Student: The target is the bacterial formate dehydrogenase accessory protein FdhE.

Target sequence: MVAKSDWTEGYCPICGKEPKIGEIRKDEEGKRYLFCHQCGFKWYFYRIKCPFCGNDEQQSLAYFEVEGEERYRVDVCNKCWRYIKTVELPKSSEEPNMDVEDIATLHLDMIAYDEGYN

Starting binder sequence: NELRERIEYYIEMFIDKILEAIVSIFERFIRNGESPRAIAEALEELFKAAEYNAEFMMQVMFGRSSLEKHGNGEDYRSYGRLRIRIHKYNQQ

Folding the sequences together gives this model.
Amino acid sequence: MVAKSDWTEGYCPICGKEPKIGEIRKDEEGKRYLFCHQCGFKWYFYRIKCPFCGNDEQQSLAYFEVEGEERYRVDVCNKCWRYIKTVELPKSSEEPNMDVEDIATLHLDMIAYDEGYN
Amino acid sequence: NELRERIEYYIEMFIDKILEAIVSIFERFIRNGESPRAIAEALEELFKAAEYNAEFMMQVMFGRSSLEKHGNGEDYRSYGRLRIRIHKYNQQ
């Protein structure tokens, strides 16, 4: 199964698994890309939409960040109570190793758990 | 009891996430033909990231406070010395 450039689903177009982490690219007008939990494939997904349940009601979406660590945020859905960590990449940034970024932000997974998200 | 369950969950999450990341890095070697040097560098970065994260994890593990509501659509919560800012698209 080969993903097309117009893939609009929240799950991985290659293997069908959930995303692990996302990125927002400021040099692409704030477009969000998701990275597959299983295979690491990168795909575009609309930023104001839950990749897990498809919820796009802005009032039920939110995000949080740690003060002083604004490179990272946690996007949350108040309909399905899922979350995804997101790296905010500055203009002209090289793509980081997302396995490393995931480990660098384990405290955000713990905070998300305490805030009631999965 | 509830604190113990929270800490146990955090430790399990920490261990599981690190093991998953190690497996992911090695799978990349197999799938993409990454050099042994590139794999070693990725693992070194991974363990440095885990070390860097330790202080933050201690703050979360032991330091949750009450929610601080603000009228501008942003709320705050403290976890030890860490303070999160919560951004909502629709203010109350």

All structures and outcomes here are model predictions, untested by experiment.

The first mutant of the binder has lysine in place of Leu46 and glutamine in place of Arg64. Leu46 rests against target Val100 and Ile103, while Arg64 contacts target Asp114 and Glu115. What happens?

Tutor: The modelled interface deteriorates sharply, so the starting sequence remains the working design. Lys46 trades target Val100 for a salt bridge with Asp99, which loses its bonds to binder Ser24 and Arg28. Gln64 makes no lasting contact. A charge probably suits this nonpolar patch poorly, though either substitution could contribute.

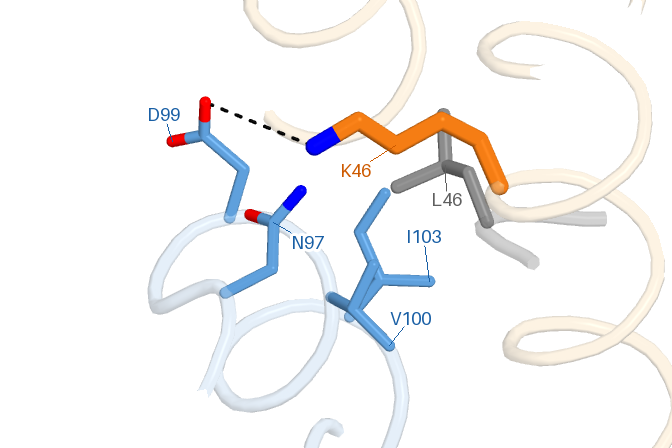
Lysine in place of Leu46 near target Asp99, Val100 and Ile103, with the old side chain gray, the new one orange and target residues blue. Dashes in these pictures mark polar contacts in a single prediction; the description keeps to bonds found in a majority of the models.

Student: What about leucine in place of Tyr10 and proline in place of Arg64? Tyr10 touches target Met110 and Tyr113 and, like Arg64, hydrogen-bonds to Asp114.

Tutor: Predicted binding is about the same, and neither is kept. Leu10 loses those contacts, while Pro64 touches target Asp114 without bridging to Glu115. Arg64 seems dispensable, which points to Lys46 as the earlier problem.

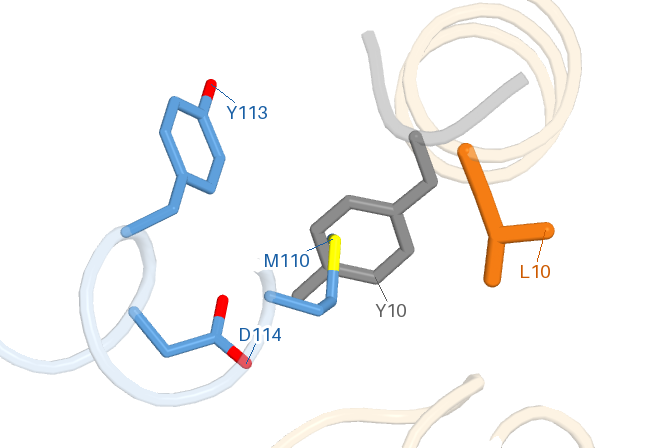
Leucine in place of Tyr10, beside target Met110, Tyr113 and Asp114.

Student: Next come histidine in place of Met13, which touches target Asp109 and Met110, and glutamate in place of Leu82, which lies against target Val66.

Tutor: This mutant is predicted to bind far worse. His13 hydrogen-bonds to target Asp109 but leaves Met110, and Glu82 only grazes target Val66 and Glu67. Lost nonpolar contact and neighboring negative charges are plausible causes.

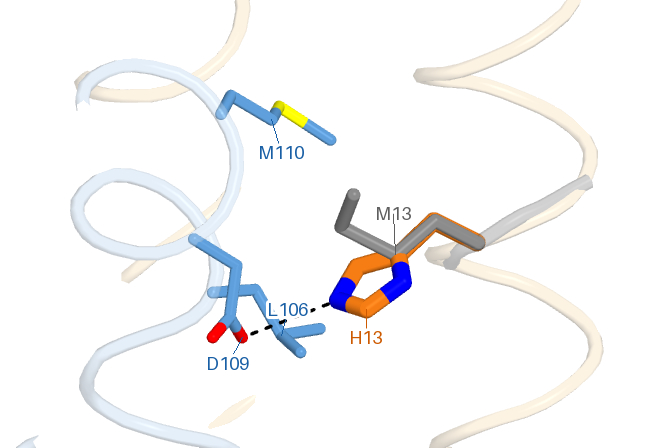
Histidine in place of Met13, with target Leu106, Asp109 and Met110.

Student: And glutamate in place of that same Met13, with alanine in place of Ser24, which hydrogen-bonds to target Asp99?

Tutor: The modelled interface holds level, and the working design stays. Glu13 shifts to target Leu106, and Ala24 gives up the hydrogen bond. Since Met13 appears replaceable, Glu82 becomes the stronger suspect in the previous mutant.

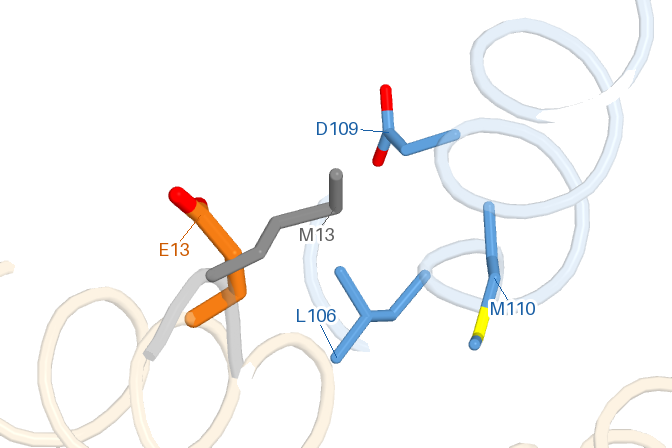
Glutamate in place of Met13, with target Leu106, Asp109 and Met110.

Student: Take methionine in place of Arg31 and valine in place of Ala42. Arg31 only brushes target Cys39, and Ala42 is just within reach of target Asn97 and Val100.

Tutor: That is expected to neither help nor hurt. Met31 has no stable contact and Val42 stays marginal, so there is probably little to gain or lose.

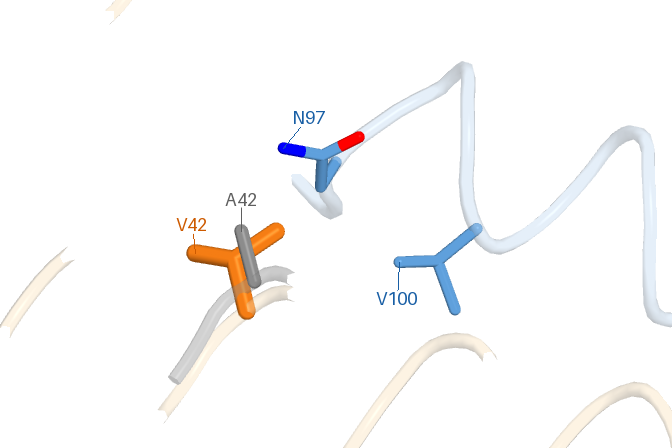
Valine in place of Ala42, near target Asn97 and Val100.

Student: What follows from glycine in place of Ala49 and histidine in place of Arg77? Ala49 nestles against target Ile103 and Ala104, and Arg77 forms a salt bridge with target Glu115.

Tutor: The modelled interface deteriorates. Both new residues hardly reach their partners. Glycine removes a methyl group and may loosen the helix, while histidine loses the salt bridge. Either could explain the decline.

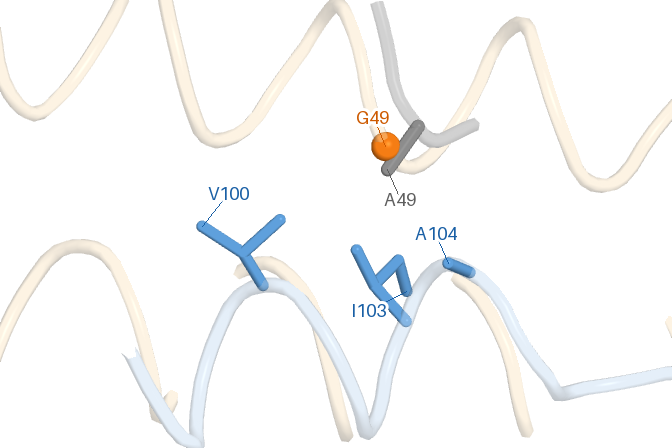
Glycine in place of Ala49, opposite target Val100, Ile103 and Ala104.

Student: How about proline in place of Ile25 and leucine in place of Ala42? Ile25 skims target Asp99, as Ala42 does target Asn97 and Val100.

Tutor: The pair is expected to hurt. Pro25 loses touch with the target, Leu42 remains peripheral, and binder Ser24 loses its bond to target Asp99. Proline lacks a backbone amide hydrogen and may disturb the first helix here.

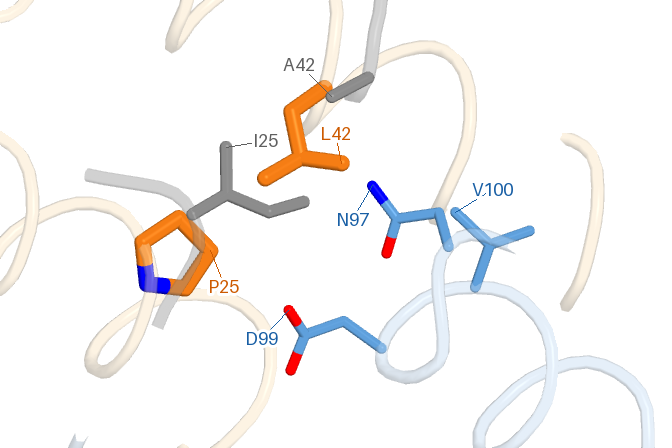
Leucine in place of Ala42 and proline in place of Ile25, near target Asn97, Asp99 and Val100.

Student: Now aspartate in place of Glu27, which has no lasting target contact, and valine in place of Asn90, which grazes target Gln59.

Tutor: Predicted binding hardly changes. Neither new side chain engages the target, which probably explains the indifference.

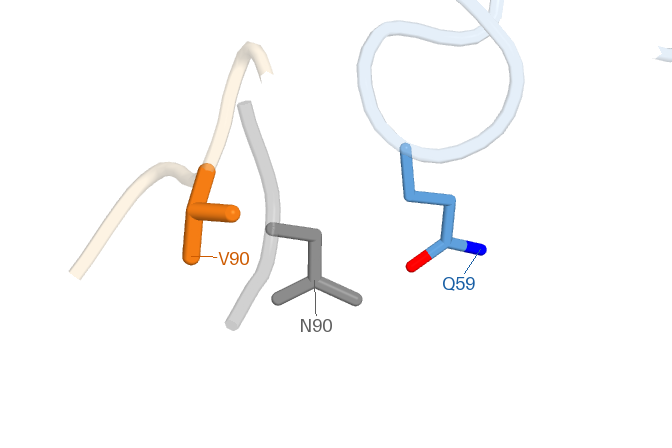
Valine in place of Asn90, with target Gln59.

Student: Consider glutamine in place of Ala49, against target Ile103 and Ala104, and lysine in place of Leu82, against target Val66.

Tutor: This one is predicted to bind worse. Gln49 keeps target Ala104 but loses Ile103, while Lys82 still reaches target Val66. Alanine may be the size that fits position 49, or position 82 may prefer an uncharged residue. The two effects are not separated.

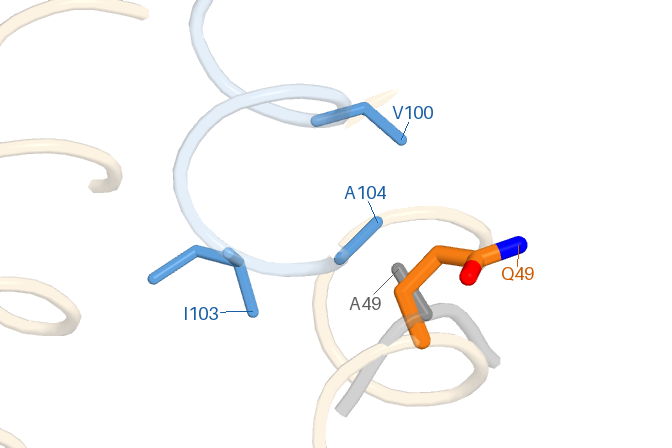
Glutamine in place of Ala49, opposite target Val100, Ile103 and Ala104.

Student: What of lysine in place of Arg28, which pairs with target Asp99, and methionine in place of Ile86, which leans on target Phe64?

Tutor: The modelled interface is about as good as before. Lys28 retains the salt bridge and Met86 the nonpolar contact, so similar chemistry seems to suffice. The working design is still the starting sequence.

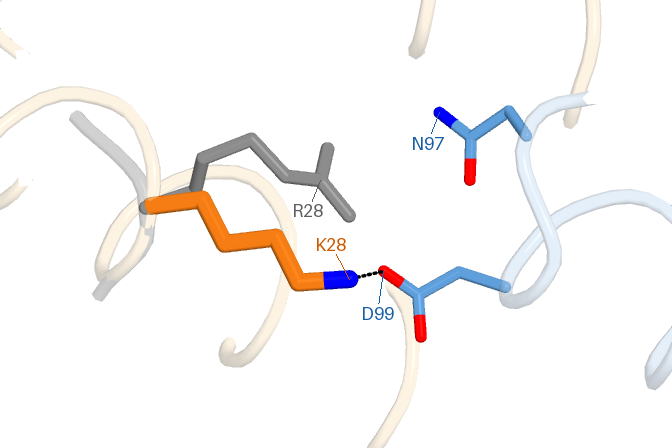
Lysine in place of Arg28, near target Asn97 and Asp99.

Student: Then there is tryptophan in place of Phe14, with lysine in place of Tyr79. Phe14 touches target Leu106, while Tyr79 touches target Ile111 and Asp114 and hydrogen-bonds to Glu115.

Tutor: Binding is expected to stay level. Trp14 still meets target Leu106, and Lys79 forms a salt bridge with target Asp114, perhaps offsetting the contacts lost with the ring.

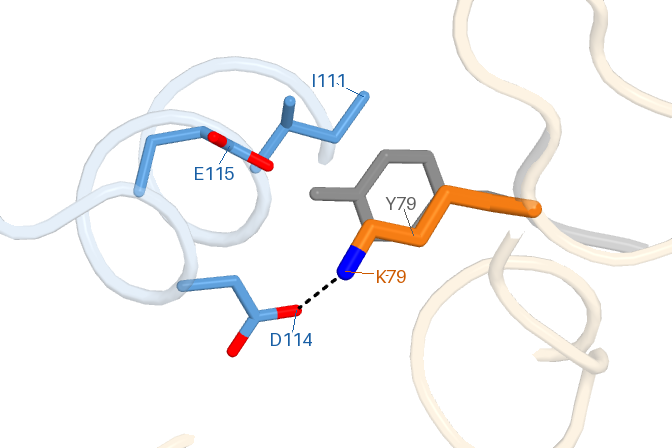
Lysine in place of Tyr79, with target Ile111, Asp114 and Glu115.

Student: What about arginine in place of Lys17 and proline in place of Phe56? Lys17 pairs with target Asp102, touches Leu106 and sits near the like-charged Lys85. Phe56 rests on target His107.

Tutor: The modelled interface improves, and this becomes the working design. Arg17 remains near target Lys85 but now bridges both Asp102 and Asp109, and Pro56 still touches target His107. Arginine's broad charged group plausibly suits these acidic residues, although neither substitution can be credited alone. The contacts do not explain why a helix accommodates this proline.

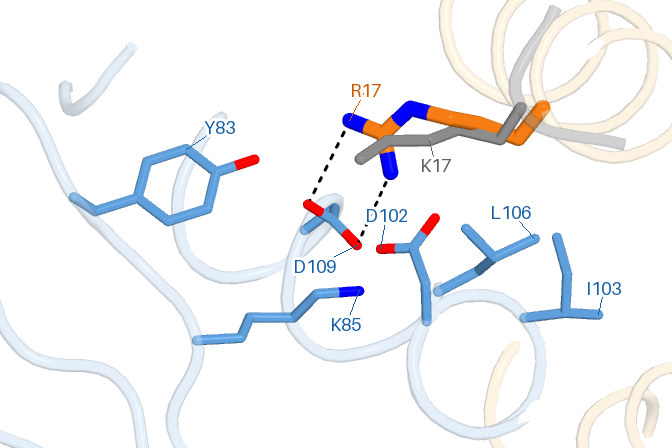
Arginine in place of Lys17, among target Lys85, Asp102, Leu106 and Asp109.

Student: On that background, take phenylalanine in place of Tyr9, which touches target Tyr113, and arginine in place of Ala21, which touches target Ile103.

Tutor: The mutant is predicted to bind better, and both substitutions join the working design. Phe9 keeps target Tyr113 and adds Met110. Arg21 keeps target Ile103, reaches Asp99, hydrogen-bonds to His37 and forms a salt bridge with Asp102. Its long stem may cover nonpolar surface while its tip meets the acid, though Phe9 could share the credit.

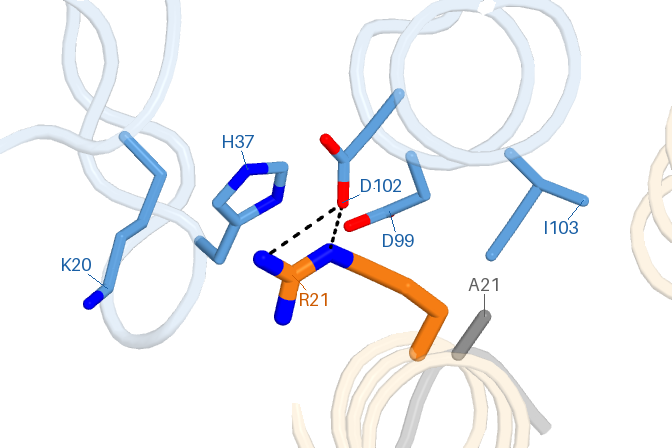
Arginine in place of Ala21, among target His37, Asp99, Asp102 and Ile103.

Student: Next are valine in place of Ile18, now against target Ile103, and glutamine in place of Ser24, now only brushing target His37 and Asp99.

Tutor: Predicted binding is much the same, so neither is adopted. Val18 preserves the contact with target Ile103, and Gln24 settles against target His37, apparently adding little.

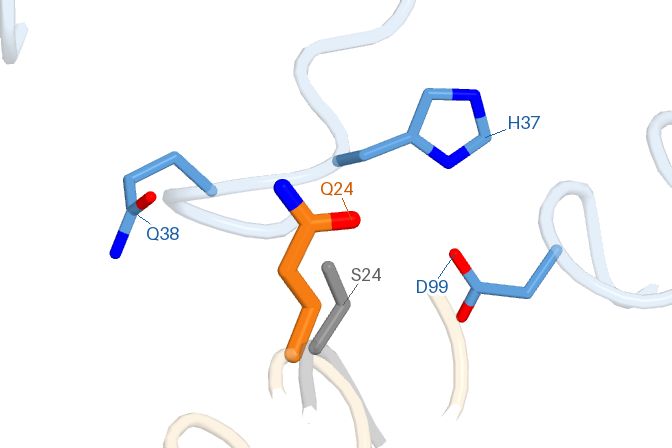
Glutamine in place of Ser24, near target His37, Gln38 and Asp99.

Student: And leucine in place of Tyr10 with valine in place of Ile25? In the working design, Tyr10 grazes target Met110 and Ile25 lies against target Asp99.

Tutor: These are expected to hurt. Neither new residue holds a target contact. Leu10 was tolerated earlier, on a different background, so shortening Ile25 is the likelier cause.

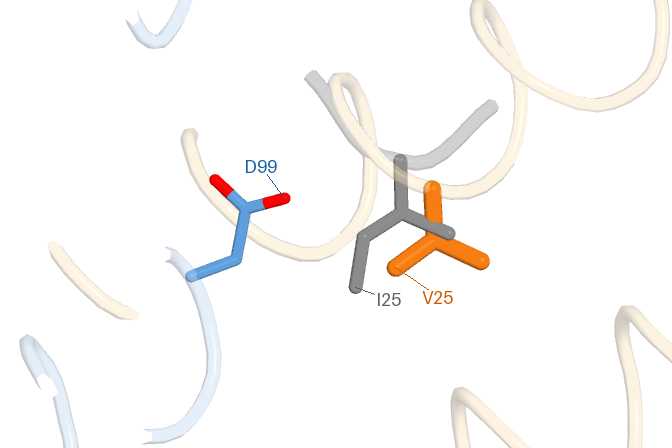
Valine in place of Ile25, with target Asp99.

Student: Suppose valine in place of Ile18, beside target Ile103, comes with alanine in place of Met57, which touches target Leu106, His107 and Met110.

Tutor: The modelled interface neither improves nor deteriorates. Val18 keeps its partner, while Ala57 retains only target Met110. New hydrogen bonds from binder Tyr10 to target Asp114 and the Met110 backbone may compensate.

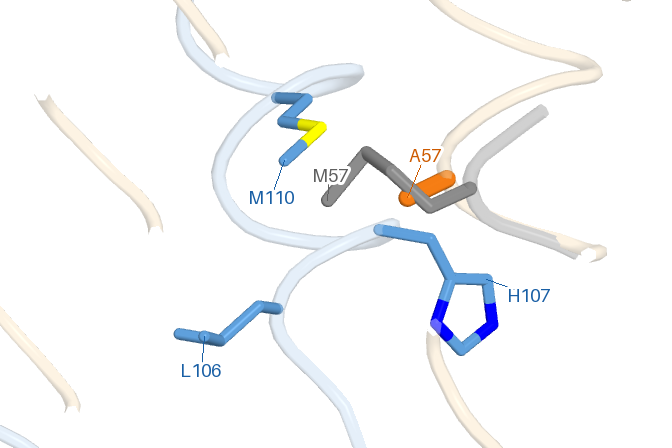
Alanine in place of Met57, opposite target Leu106, His107 and Met110.

Student: What about lysine in place of Arg6 and valine in place of Ile25? Arg6 touches target Met110 and pairs with Asp114, and Ile25 meets target Asp99.

Tutor: Worse binding is predicted. Lys6 loses both partners and Val25 scarcely reaches target Asp99. Reduced reach could matter at either site, and Val25 again accompanies a decline.

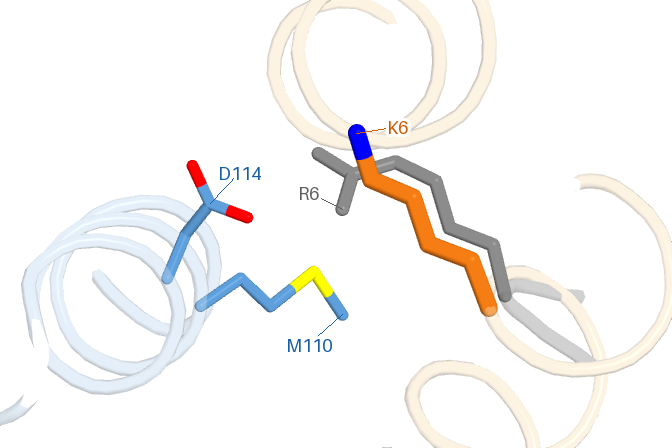
Lysine in place of Arg6, near target Met110 and Asp114.

Student: How does lysine in place of Glu5 fare alongside glutamine in place of Ser24? Glu5 has no stable target contact, and Ser24 skims target His37 and Asp99.

Tutor: No real change in binding is expected. Lys5 stays clear of the target and Gln24 again meets target His37, suggesting that this contact is worth little.

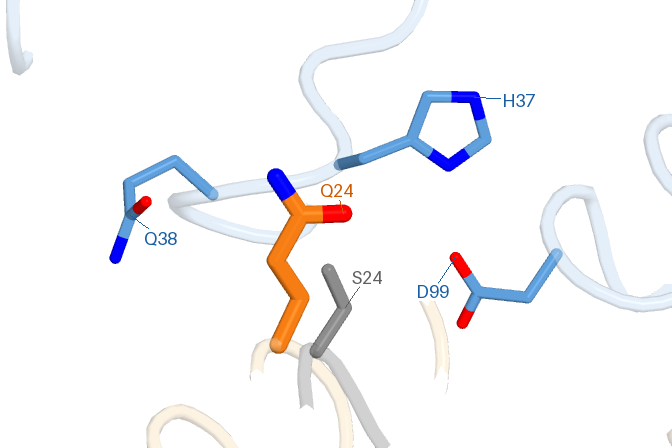
Glutamine in place of Ser24, beside target His37, Gln38 and Asp99.

Student: Which design comes out best overall?

Tutor: The working design, with phenylalanine in place of Tyr9, arginine in place of both Lys17 and Ala21, and proline in place of Phe56. It is predicted to bind better than the start.

Its sequence is: NELRERIEFYIEMFIDRILERIVSIFERFIRNGESPRAIAEALEELFKAAEYNAEPMMQVMFGRSSLEKHGNGEDYRSYGRLRIRIHKYNQQ

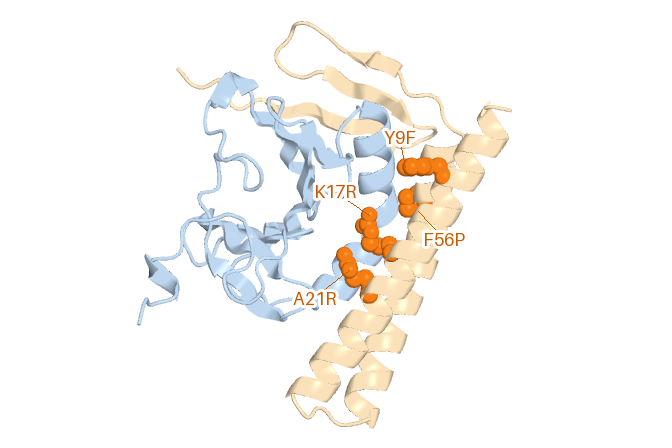
The whole final complex, with the target pale blue, the binder pale orange and side chains that differ from the start as orange spheres.

Student: So what does this target want from a binder?

Tutor: The predictions favor nonpolar contact bordered by positive charge. Binder Phe9, Phe14, Ile18, Leu46, Ala49 and Val60 cover the target's helical surface from Val100 to Tyr113. Binder Arg17 and Arg21 meet target Asp102, with Arg17 also reaching Asp109, while binder Arg28, Arg6 and Arg77 pair with target Asp99, Asp114 and Glu115, respectively. Binder Arg83, Arg85 and His87, never varied here, make backbone hydrogen bonds along target Tyr63 to Glu67.

The predictions also favor keeping leucine at binder positions 46 and 82, alanine at 49 and isoleucine at 25. They argue against charge at 46 or 82, glycine or glutamine at 49, valine or proline at 25, and losing the salt bridges at 6 and 77. Because every mutant carries two substitutions, each of these preferences remains an inference.